# Designing a minibinder for the FDX-ACB domain of a phenylalanine-tRNA ligase

The target is the FDX-ACB domain of the phenylalanine-tRNA ligase beta subunit from Mycobacterium leprae.

Target sequence: SPFPAVLQDVSLVVSTQVPAQEVQDAIRDGAGELLEDIQLFDVFTGSQIGEDCKSLTFALRFRAPDRTLTEDDASAARDAAVRHAAERVGATLR

Starting binder: SLISEFREALRYLIQQAGLTEEERRAAREVADWLTNQAIEKRATAAQMMVMLKIFQRTLERMKARR

Folding the sequences together gives this model.
């Protein structure tokens, strides 16, 4: 696609028992067709995250094949992904 | 195999990074995620090298948080 990407990071807190792959799958399913790529690049644990919880940080790249996305377009897809992850795996936005 | 070599490279980076036990567990989760991505996407050697560079940056981020 010749159109520019919109890049956003999202940090989600889940139980340590939830594999990162399941969180990624929920994000992908919720974000839909505009999500071009997703990259896990940080995992953090500690008392500020909560007992038996972990923070997963994903880099999201959004792109449309036929137009320039606005930040609002990307944010709507990201919000849908976060809502879906909350429903699917109990994720909360950090 | 190429995947096996990639997995061993990730393990080596973890071993050499000087991480705490907690950080090492977190690093292993990122490494496992990367291995699954490489398998799923049928990553080339060049793509795996990019993934290793991303992983090195992740390890440095973990250490910088101390």
């Amino acid at each position: 696609s010749p159109f520019p990407a919109v890049l956003q990071d999202v940090s989600l807190v889940v139980s340590t028992q939830v594999p990162a792959q399941e969180v990624q799958d929920a994000i992908r399913d919720g974000a839909g067709e505009l999500l071009e790529d997703i990259q896990l690049f940080d995992v953090f644990t500690g008392s500020q995250i909560g007992e038996d919880c972990k923070s997963l940080t994903f880099a999201l790249r959004f792109r449309a094949p036929d137009r320039t996305l606005t930040e609002d377009d990307a944010s709507a897809a990201r919000d849908a992904a976060v809502r879906h992850a909350a429903e699917r795996v109990g994720a909360t936005l950090r | 195999s190429l995947i096996s070599e990639f997995r061993e490279a990730l393990r080596y980076l973890i071993q050499q990074a000087g991480l705490t036990e907690e950080e090492r567990r977190a690093a292993r989760e990122v490494a496992d995620w990367l291995t699954n991505q490489a398998i799923e996407k049928r990553a080339t050697a060049a793509q795996m090298m990019v993934m290793l560079k991303i992983f090195q940056r992740t390890l440095e981020r973990m250490k910088a948080r101390r």

The structures here are all computed, so every effect on binding is a prediction rather than a measurement.

## 1. Arginine in place of Glu29

Glu29, on the binder's second helix, forms a salt bridge with target Lys54 and a hydrogen bond to the backbone of target Ala20, and rests against both residues. With arginine there, predicted binding goes down sharply.

No reliable bound structure emerges. The likely problem is charge reversal, which puts a positive group beside the target's lysine. The starting binder remains the parent, the best design so far and the basis for the next.

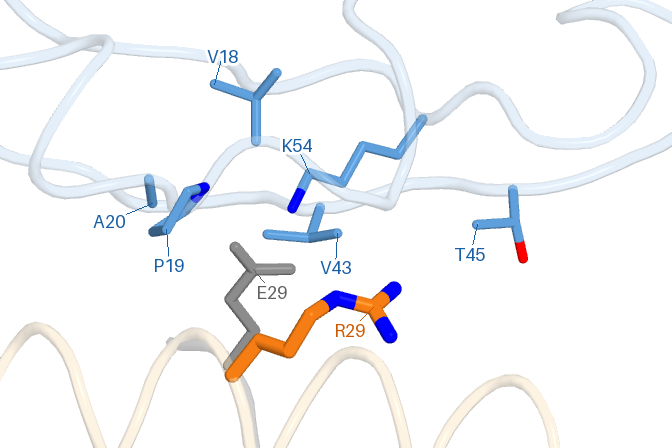
Arginine in place of Glu29, overlaid on the parent's pose near target Ala20 and Lys54, with the old side chain gray, the new one orange and target residues blue. Dashes in these pictures mark polar contacts in a single prediction; the description keeps to bonds found in a majority of the models.

## 2. Leucine in place of Thr58, tyrosine in place of Arg65

Both positions are on the binder's third helix. Thr58 lies against target Phe41 and hydrogen-bonds to its backbone. Arg65 pairs with target Asp42, bonds to the Val43 backbone and leans on Phe44. Following these mutations, the target is expected to be bound far worse than by the parent.

The complex cannot be modelled with confidence. Leucine has no hydroxyl and tyrosine no positive charge, so either could be responsible. Neither is kept.

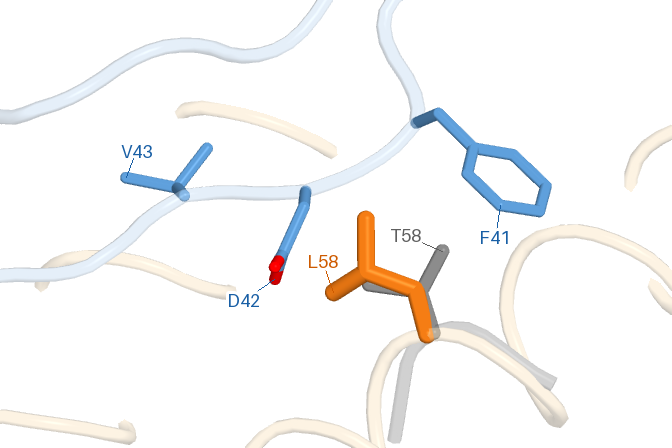
Leucine in place of Thr58, with target Phe41, Asp42 and Val43.

## 3. Glutamine in place of Glu29

This mutation keeps the shape of the binder glutamate that meets target Ala20 and Lys54, but removes its charge. It weakens predicted affinity.

Gln29 hydrogen-bonds to Lys54 and touches target Val43, while the salt bridge and the Ala20 contacts disappear. A neutral residue costs less than a positive one, which suggests that the negative charge itself matters. Glu29 stays.

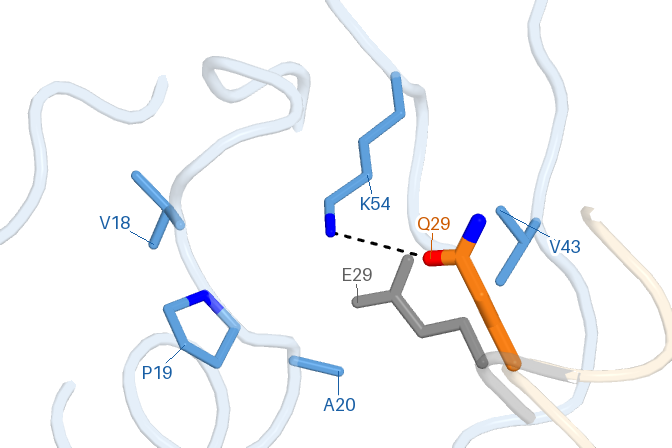
Glutamine in place of Glu29, with target Ala20, Val43 and Lys54.

## 4. Serine in place of Glu22, leucine in place of Lys41

These residues sit at opposite ends of the binder's second helix. Glu22 touches and hydrogen-bonds to Thr45 in a target loop, and Lys41 forms a salt bridge with target Asp37. With both replaced, predicted binding goes down.

Ser22 only grazes Thr45, probably because it is too short, and Leu41 finds no lasting partner. The cost cannot be divided between them, and both are dropped.

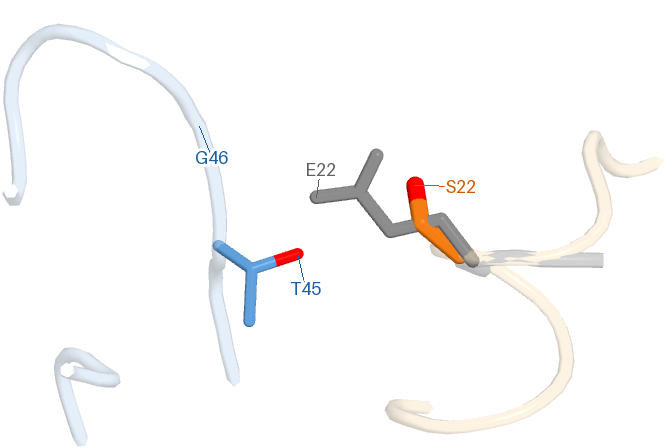
Serine in place of Glu22, with target Thr45 and Gly46.

## 5. Tyrosine in place of Ala26, glutamine in place of Arg65

Binder Ala26 rests on target Val43, while Arg65 engages the strand from Asp42 to Phe44. Following this pair, the target should be bound much less well than by the parent, according to the prediction.

There is no dependable pose to inspect. A tyrosine ring may be too bulky for the alanine's space, and glutamine cannot form the salt bridge, but neither explanation is tested alone. The parent is unchanged.

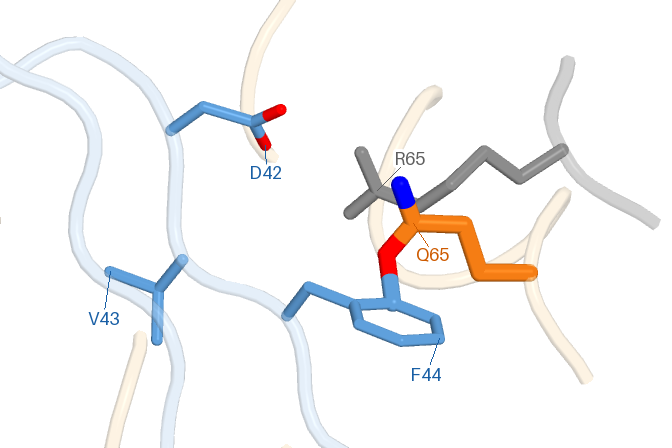
Glutamine in place of Arg65, with target Asp42, Val43 and Phe44.

## 6. Proline in place of Leu34, proline in place of Arg65

Leu34, in the binder's second helix, only brushes target Gln39, whereas Arg65 holds the salt bridge to target Asp42. The prolines greatly weaken predicted affinity.

No convincing complex is found. Proline lacks the backbone NH that a helix uses, so Pro34 may distort the helix, on top of the loss of the arginine. Both are discarded.

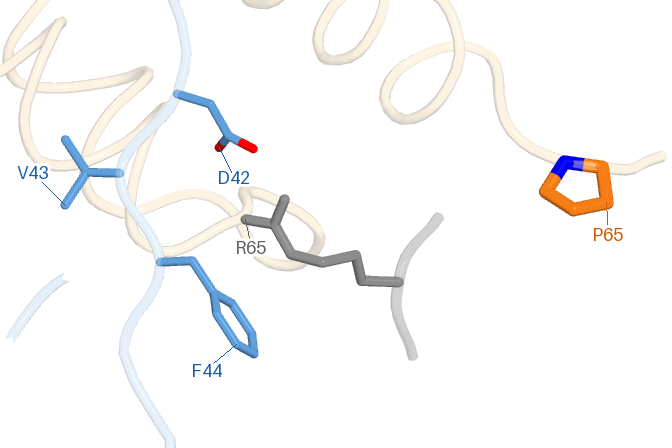
Proline in place of Arg65, overlaid on the parent's pose beside target Asp42, Val43 and Phe44.

## 7. Lysine in place of Arg65

Here the binder residue facing target Asp42, Val43 and Phe44 changes alone and keeps its positive charge. Predicted binding falls steeply.

The model again gives no trustworthy pose, so charge alone seems insufficient. Arginine's flat guanidinium group can donate hydrogen bonds in several directions and lie against an aromatic ring, which lysine's amine does less well. Arg65 stays.

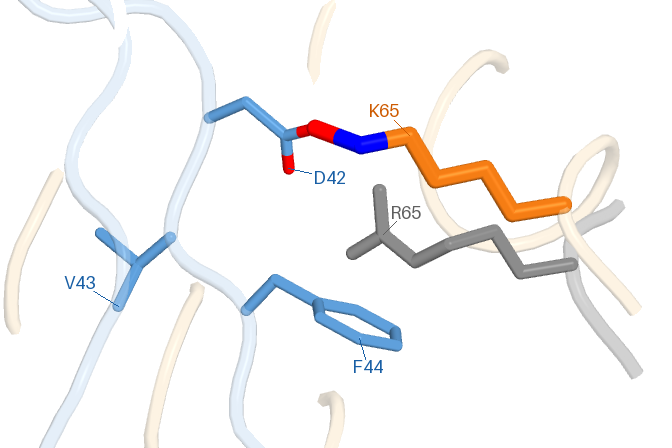
Lysine in place of Arg65, with target Asp42, Val43 and Phe44.

## 8. Phenylalanine in place of Arg61, alanine in place of Arg65

Binder Arg61 lies against target Phe41 and Asp42 and hydrogen-bonds to the Phe41 backbone. Arg65, a helical turn away, pairs with Asp42. After both mutations, the target is predicted to be bound far worse than by the parent.

The binder cannot be placed reliably. Losing Arg65 could account for that, so this says little about position 61. Both arginines are retained.

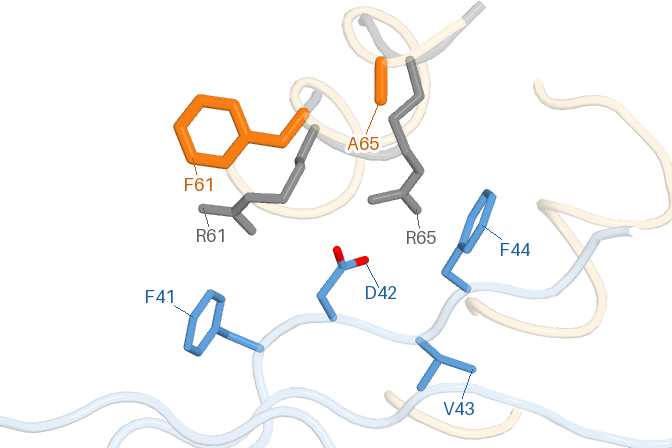
Phenylalanine in place of Arg61 and alanine in place of Arg65, overlaid on the parent's pose along target Phe41 to Phe44.

## 9. Leucine in place of Val30

Val30, midway along the binder's second helix, nestles against target Leu40 and Val43. Leucine lowers the predicted affinity.

Leu30 touches Leu40 and Phe41 but leaves Val43. On the binder's third helix, Ile54 loses its packing on target Gln39, and Thr58 and Arg61 lose theirs on Phe41. The longer side chain probably nudges that helix away from the target. Valine stays.

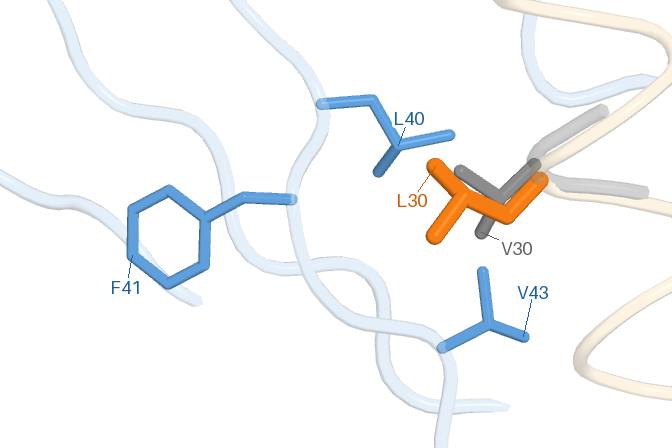
Leucine in place of Val30, with target Leu40, Phe41 and Val43.

## 10. Phenylalanine in place of Arg65

An aromatic ring replaces the binder arginine that pairs with target Asp42 and leans on Phe44. Computed binding goes down by a wide margin.

No credible pose results. A ring could in principle meet Phe44, but it offers nothing to Asp42 or the Val43 backbone, so the polar interactions appear necessary too. The mutation is dropped.

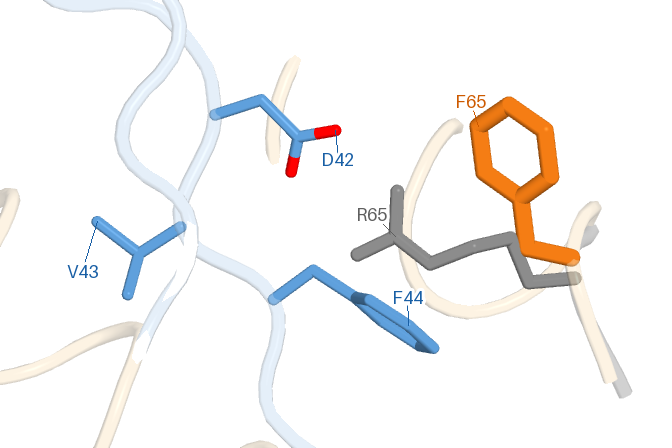
Phenylalanine in place of Arg65, overlaid on the parent's pose near target Asp42, Val43 and Phe44.

## 11. Tyrosine in place of Trp33, methionine in place of Ile54

Trp33, on the binder's second helix, covers target Ala20, Gln24, Ile38, Gln39 and Leu40 and hydrogen-bonds to Gln24. Ile54, on the third, touches target Gln39. Following these mutations, the target is expected to be bound better than by the parent.

Tyr33 keeps the Gln24 bond, packs against Gln24, Gln39 and Leu40, and adds hydrogen bonds to the backbone of Ile38 and Leu40. Met54 reaches Phe41 as well as Gln39. Binder Glu29 no longer packs against target Lys54, nor Val30 against Leu40.

Tyrosine's hydroxyl can both donate and accept, which plausibly suits an exposed strand backbone, while flexible methionine can settle against a ring. Either or both may explain the gain. This design becomes the parent.

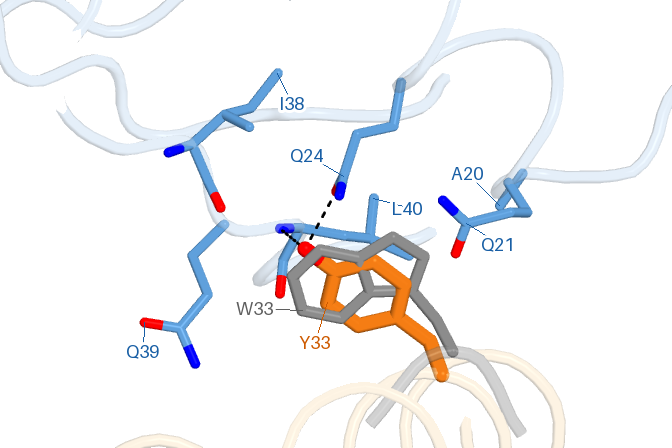
Tyrosine in place of Trp33, with target Gln24, Ile38, Gln39 and Leu40.

## 12. Arginine in place of Leu34

In this parent, binder Leu34 makes only glancing contact with target Gln39 and Leu40. Arginine severely weakens predicted affinity.

Arg34 hydrogen-bonds to Gln39 and the Leu40 backbone, and binder Glu22 gains a bond to the backbone of target Gly46, but Met54 loses Phe41. These contacts do not explain so large a drop, though burying a charge between the binder's helices might. Leucine stays.

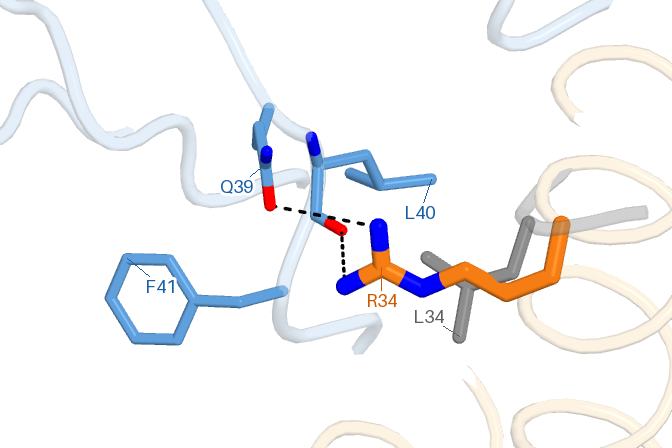
Arginine in place of Leu34, with target Gln39, Leu40 and Phe41.

## 13. Tyrosine in place of Met51, serine in place of Arg65

Met51, on the binder's third helix, just skims target Gln39. Arg65 pairs with target Asp42 and rests on Phe44. With this pair, predicted binding drops heavily.

Tyr51 touches and hydrogen-bonds to Gln39, and Ser65 bonds to the backbone of target Thr45. The binder shifts: Glu29 gains target Pro19 and Lys41 a bond to Gln39, while Glu22 loses its Thr45 bond, Ala26 leaves Val43, and Tyr33 stops packing against Gln39. Losing Arg65 is a likely cause, although Tyr51 may contribute. Neither is kept.

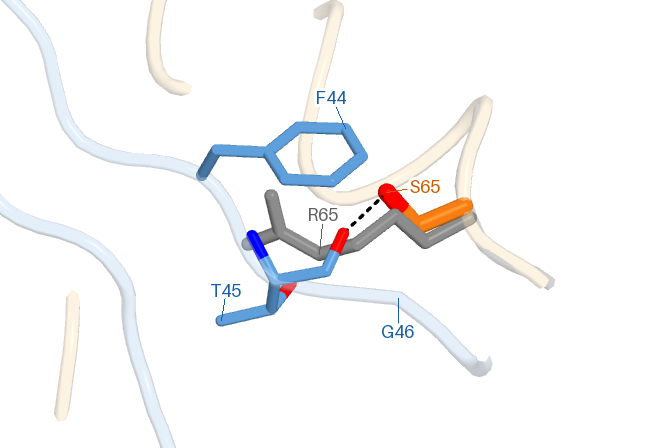
Serine in place of Arg65, with the parent overlaid on the new pose near target Phe44, Thr45 and Gly46.

## 14. Isoleucine in place of Thr35, serine in place of Thr44

Thr35 is in the binder's second helix and Thr44 in the following loop, and neither has a persistent target contact. After these mutations, the target is predicted to be bound about as well as by the parent.

The new residues also stay clear of the target, which probably explains the tolerance. Binder Glu29 regains its packing against target Lys54, with no evident benefit. The parent is unchanged.

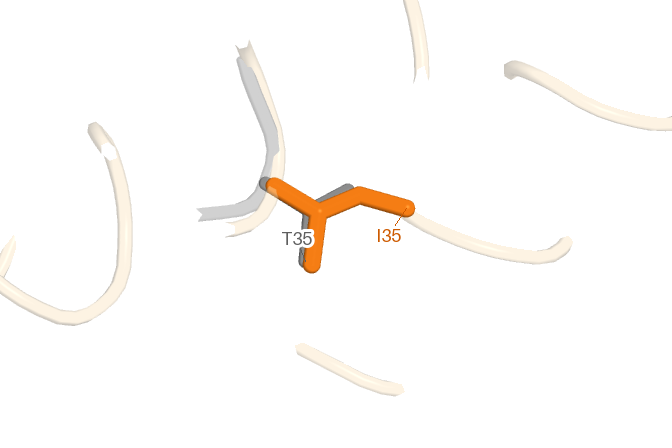
Isoleucine in place of Thr35, with no target residue close enough to draw.

## 15. Tryptophan in place of Lys41, phenylalanine in place of Thr58

Binder Lys41 pairs with target Asp37, and Thr58 sits against target Phe41, bonded to its backbone. The two aromatic residues weaken predicted affinity drastically.

The bound arrangement becomes uncertain. As in design 2, position 58 trades a small hydroxyl-bearing side chain for a larger hydrophobic one, which may crowd the strand, but Trp41 cannot be ruled out. Both are dropped.

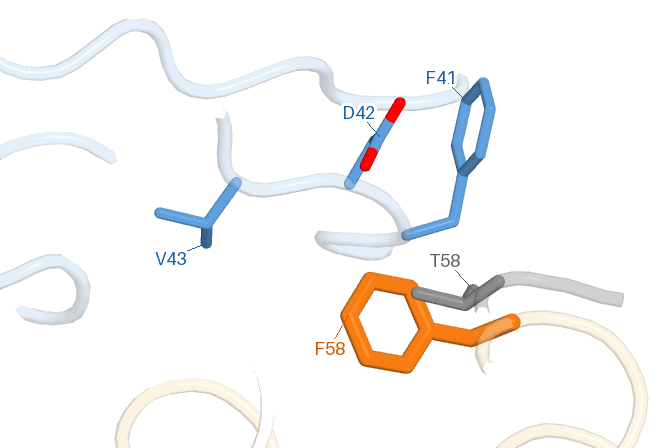
Phenylalanine in place of Thr58, with target Phe41, Asp42 and Val43.

## 16. Asparagine in place of Ala26

Ala26, early in the binder's second helix, touches target Val43 and has no polar side chain. With asparagine there, predicted binding goes up substantially.

Asn26 keeps the Val43 contact and adds a hydrogen bond to target Thr45. It seems long enough to reach that loop, yet compact enough to avoid crowding. As the only mutation, it earns the credit, and this design becomes the parent.

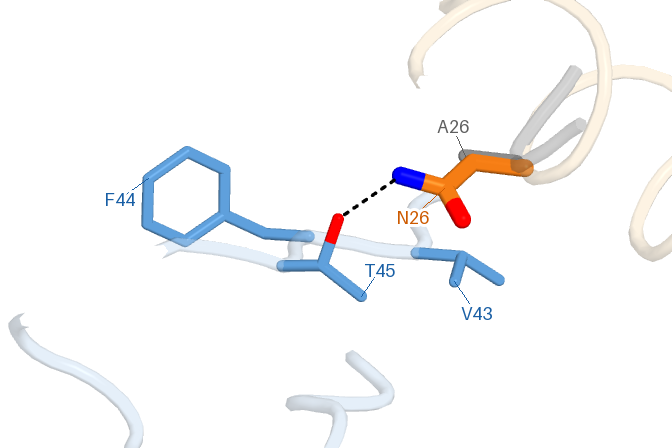
Asparagine in place of Ala26, with target Val43, Phe44 and Thr45.

## 17. Asparagine in place of Val30

Binder Val30 now lies against target Asp42 and Val43. Following the mutation, the target is expected to be bound far worse than by the parent.

Asn30 touches Leu40 instead, with no hydrogen bond to the target, and binder Glu29 loses its packing on target Ala20. Like leucine, asparagine branches farther from the backbone than valine and may fit poorly. An unpaired amide in a hydrophobic spot probably adds to the cost. Val30 stays.

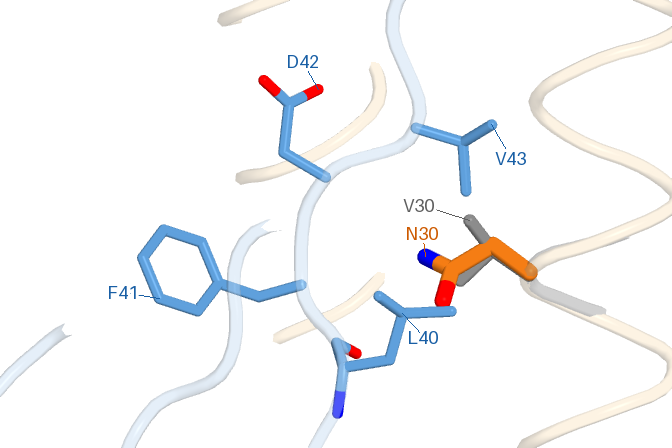
Asparagine in place of Val30, with target Leu40, Asp42 and Val43.

## 18. Glycine in place of Lys41

Glycine removes the binder side chain that forms the salt bridge with target Asp37. It leaves predicted affinity about as it is.

Gly41 has no stable target contact. Binder Tyr33 and Gln37 lose their bonds to the backbone of target Ile38, while Glu29 gains contact with Val43. The salt bridge apparently adds little, perhaps because it lies at the rim. This hints that Ser22 caused the loss in design 4, though the parent and the replacement at 41 differ. Lys41 is retained.

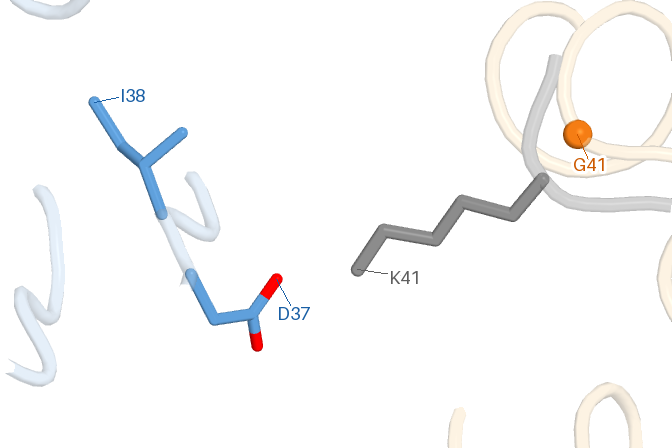
Glycine in place of Lys41, with target Asp37 and Ile38.

## The final design

Design 16 is the best overall, carrying asparagine in place of Ala26, tyrosine in place of Trp33 and methionine in place of Ile54. Its interface is modelled with confidence, and it is predicted to bind far better than the starting binder.

Final binder: SLISEFREALRYLIQQAGLTEEERRNAREVADYLTNQAIEKRATAAQMMVMLKMFQRTLERMKARR

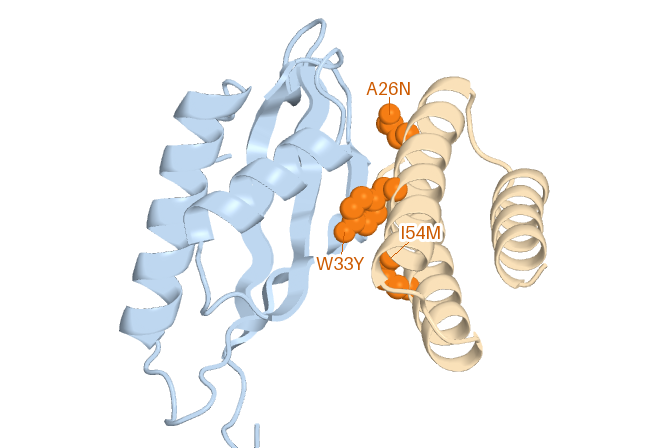
The final complex, with the target pale blue, the binder pale orange and the side chains that differ from the start as orange spheres.

## What this target wants from a binder

The predictions favor two helices laid along the target's stretch from Asp37 to Thr45. At binder position 65 they favor arginine, facing target Asp42 and Phe44. Every design that replaces it fares far worse, even with lysine. Position 29 calls for a negative charge beside target Lys54, and position 30 for compact, hydrophobic valine against Val43.

Well-placed polar groups are also favored: asparagine at binder position 26 for target Thr45, and tyrosine at 33 for Gln24 and the strand backbone. The tyrosine is supported only together with methionine at 54, which lies against target Gln39 and Phe41. Binder Glu22, Thr58 and Arg61 are worth keeping, though none is tested alone.

The predictions argue against a positive charge at binder position 29 or 34, longer side chains at 30, and probably bulk at 58 or proline within a helix. Positions 35, 41 and 44 tolerate at least some change. Extra hydrogen bonds are no guarantee of better predicted binding, and seem most useful when the surrounding packing survives.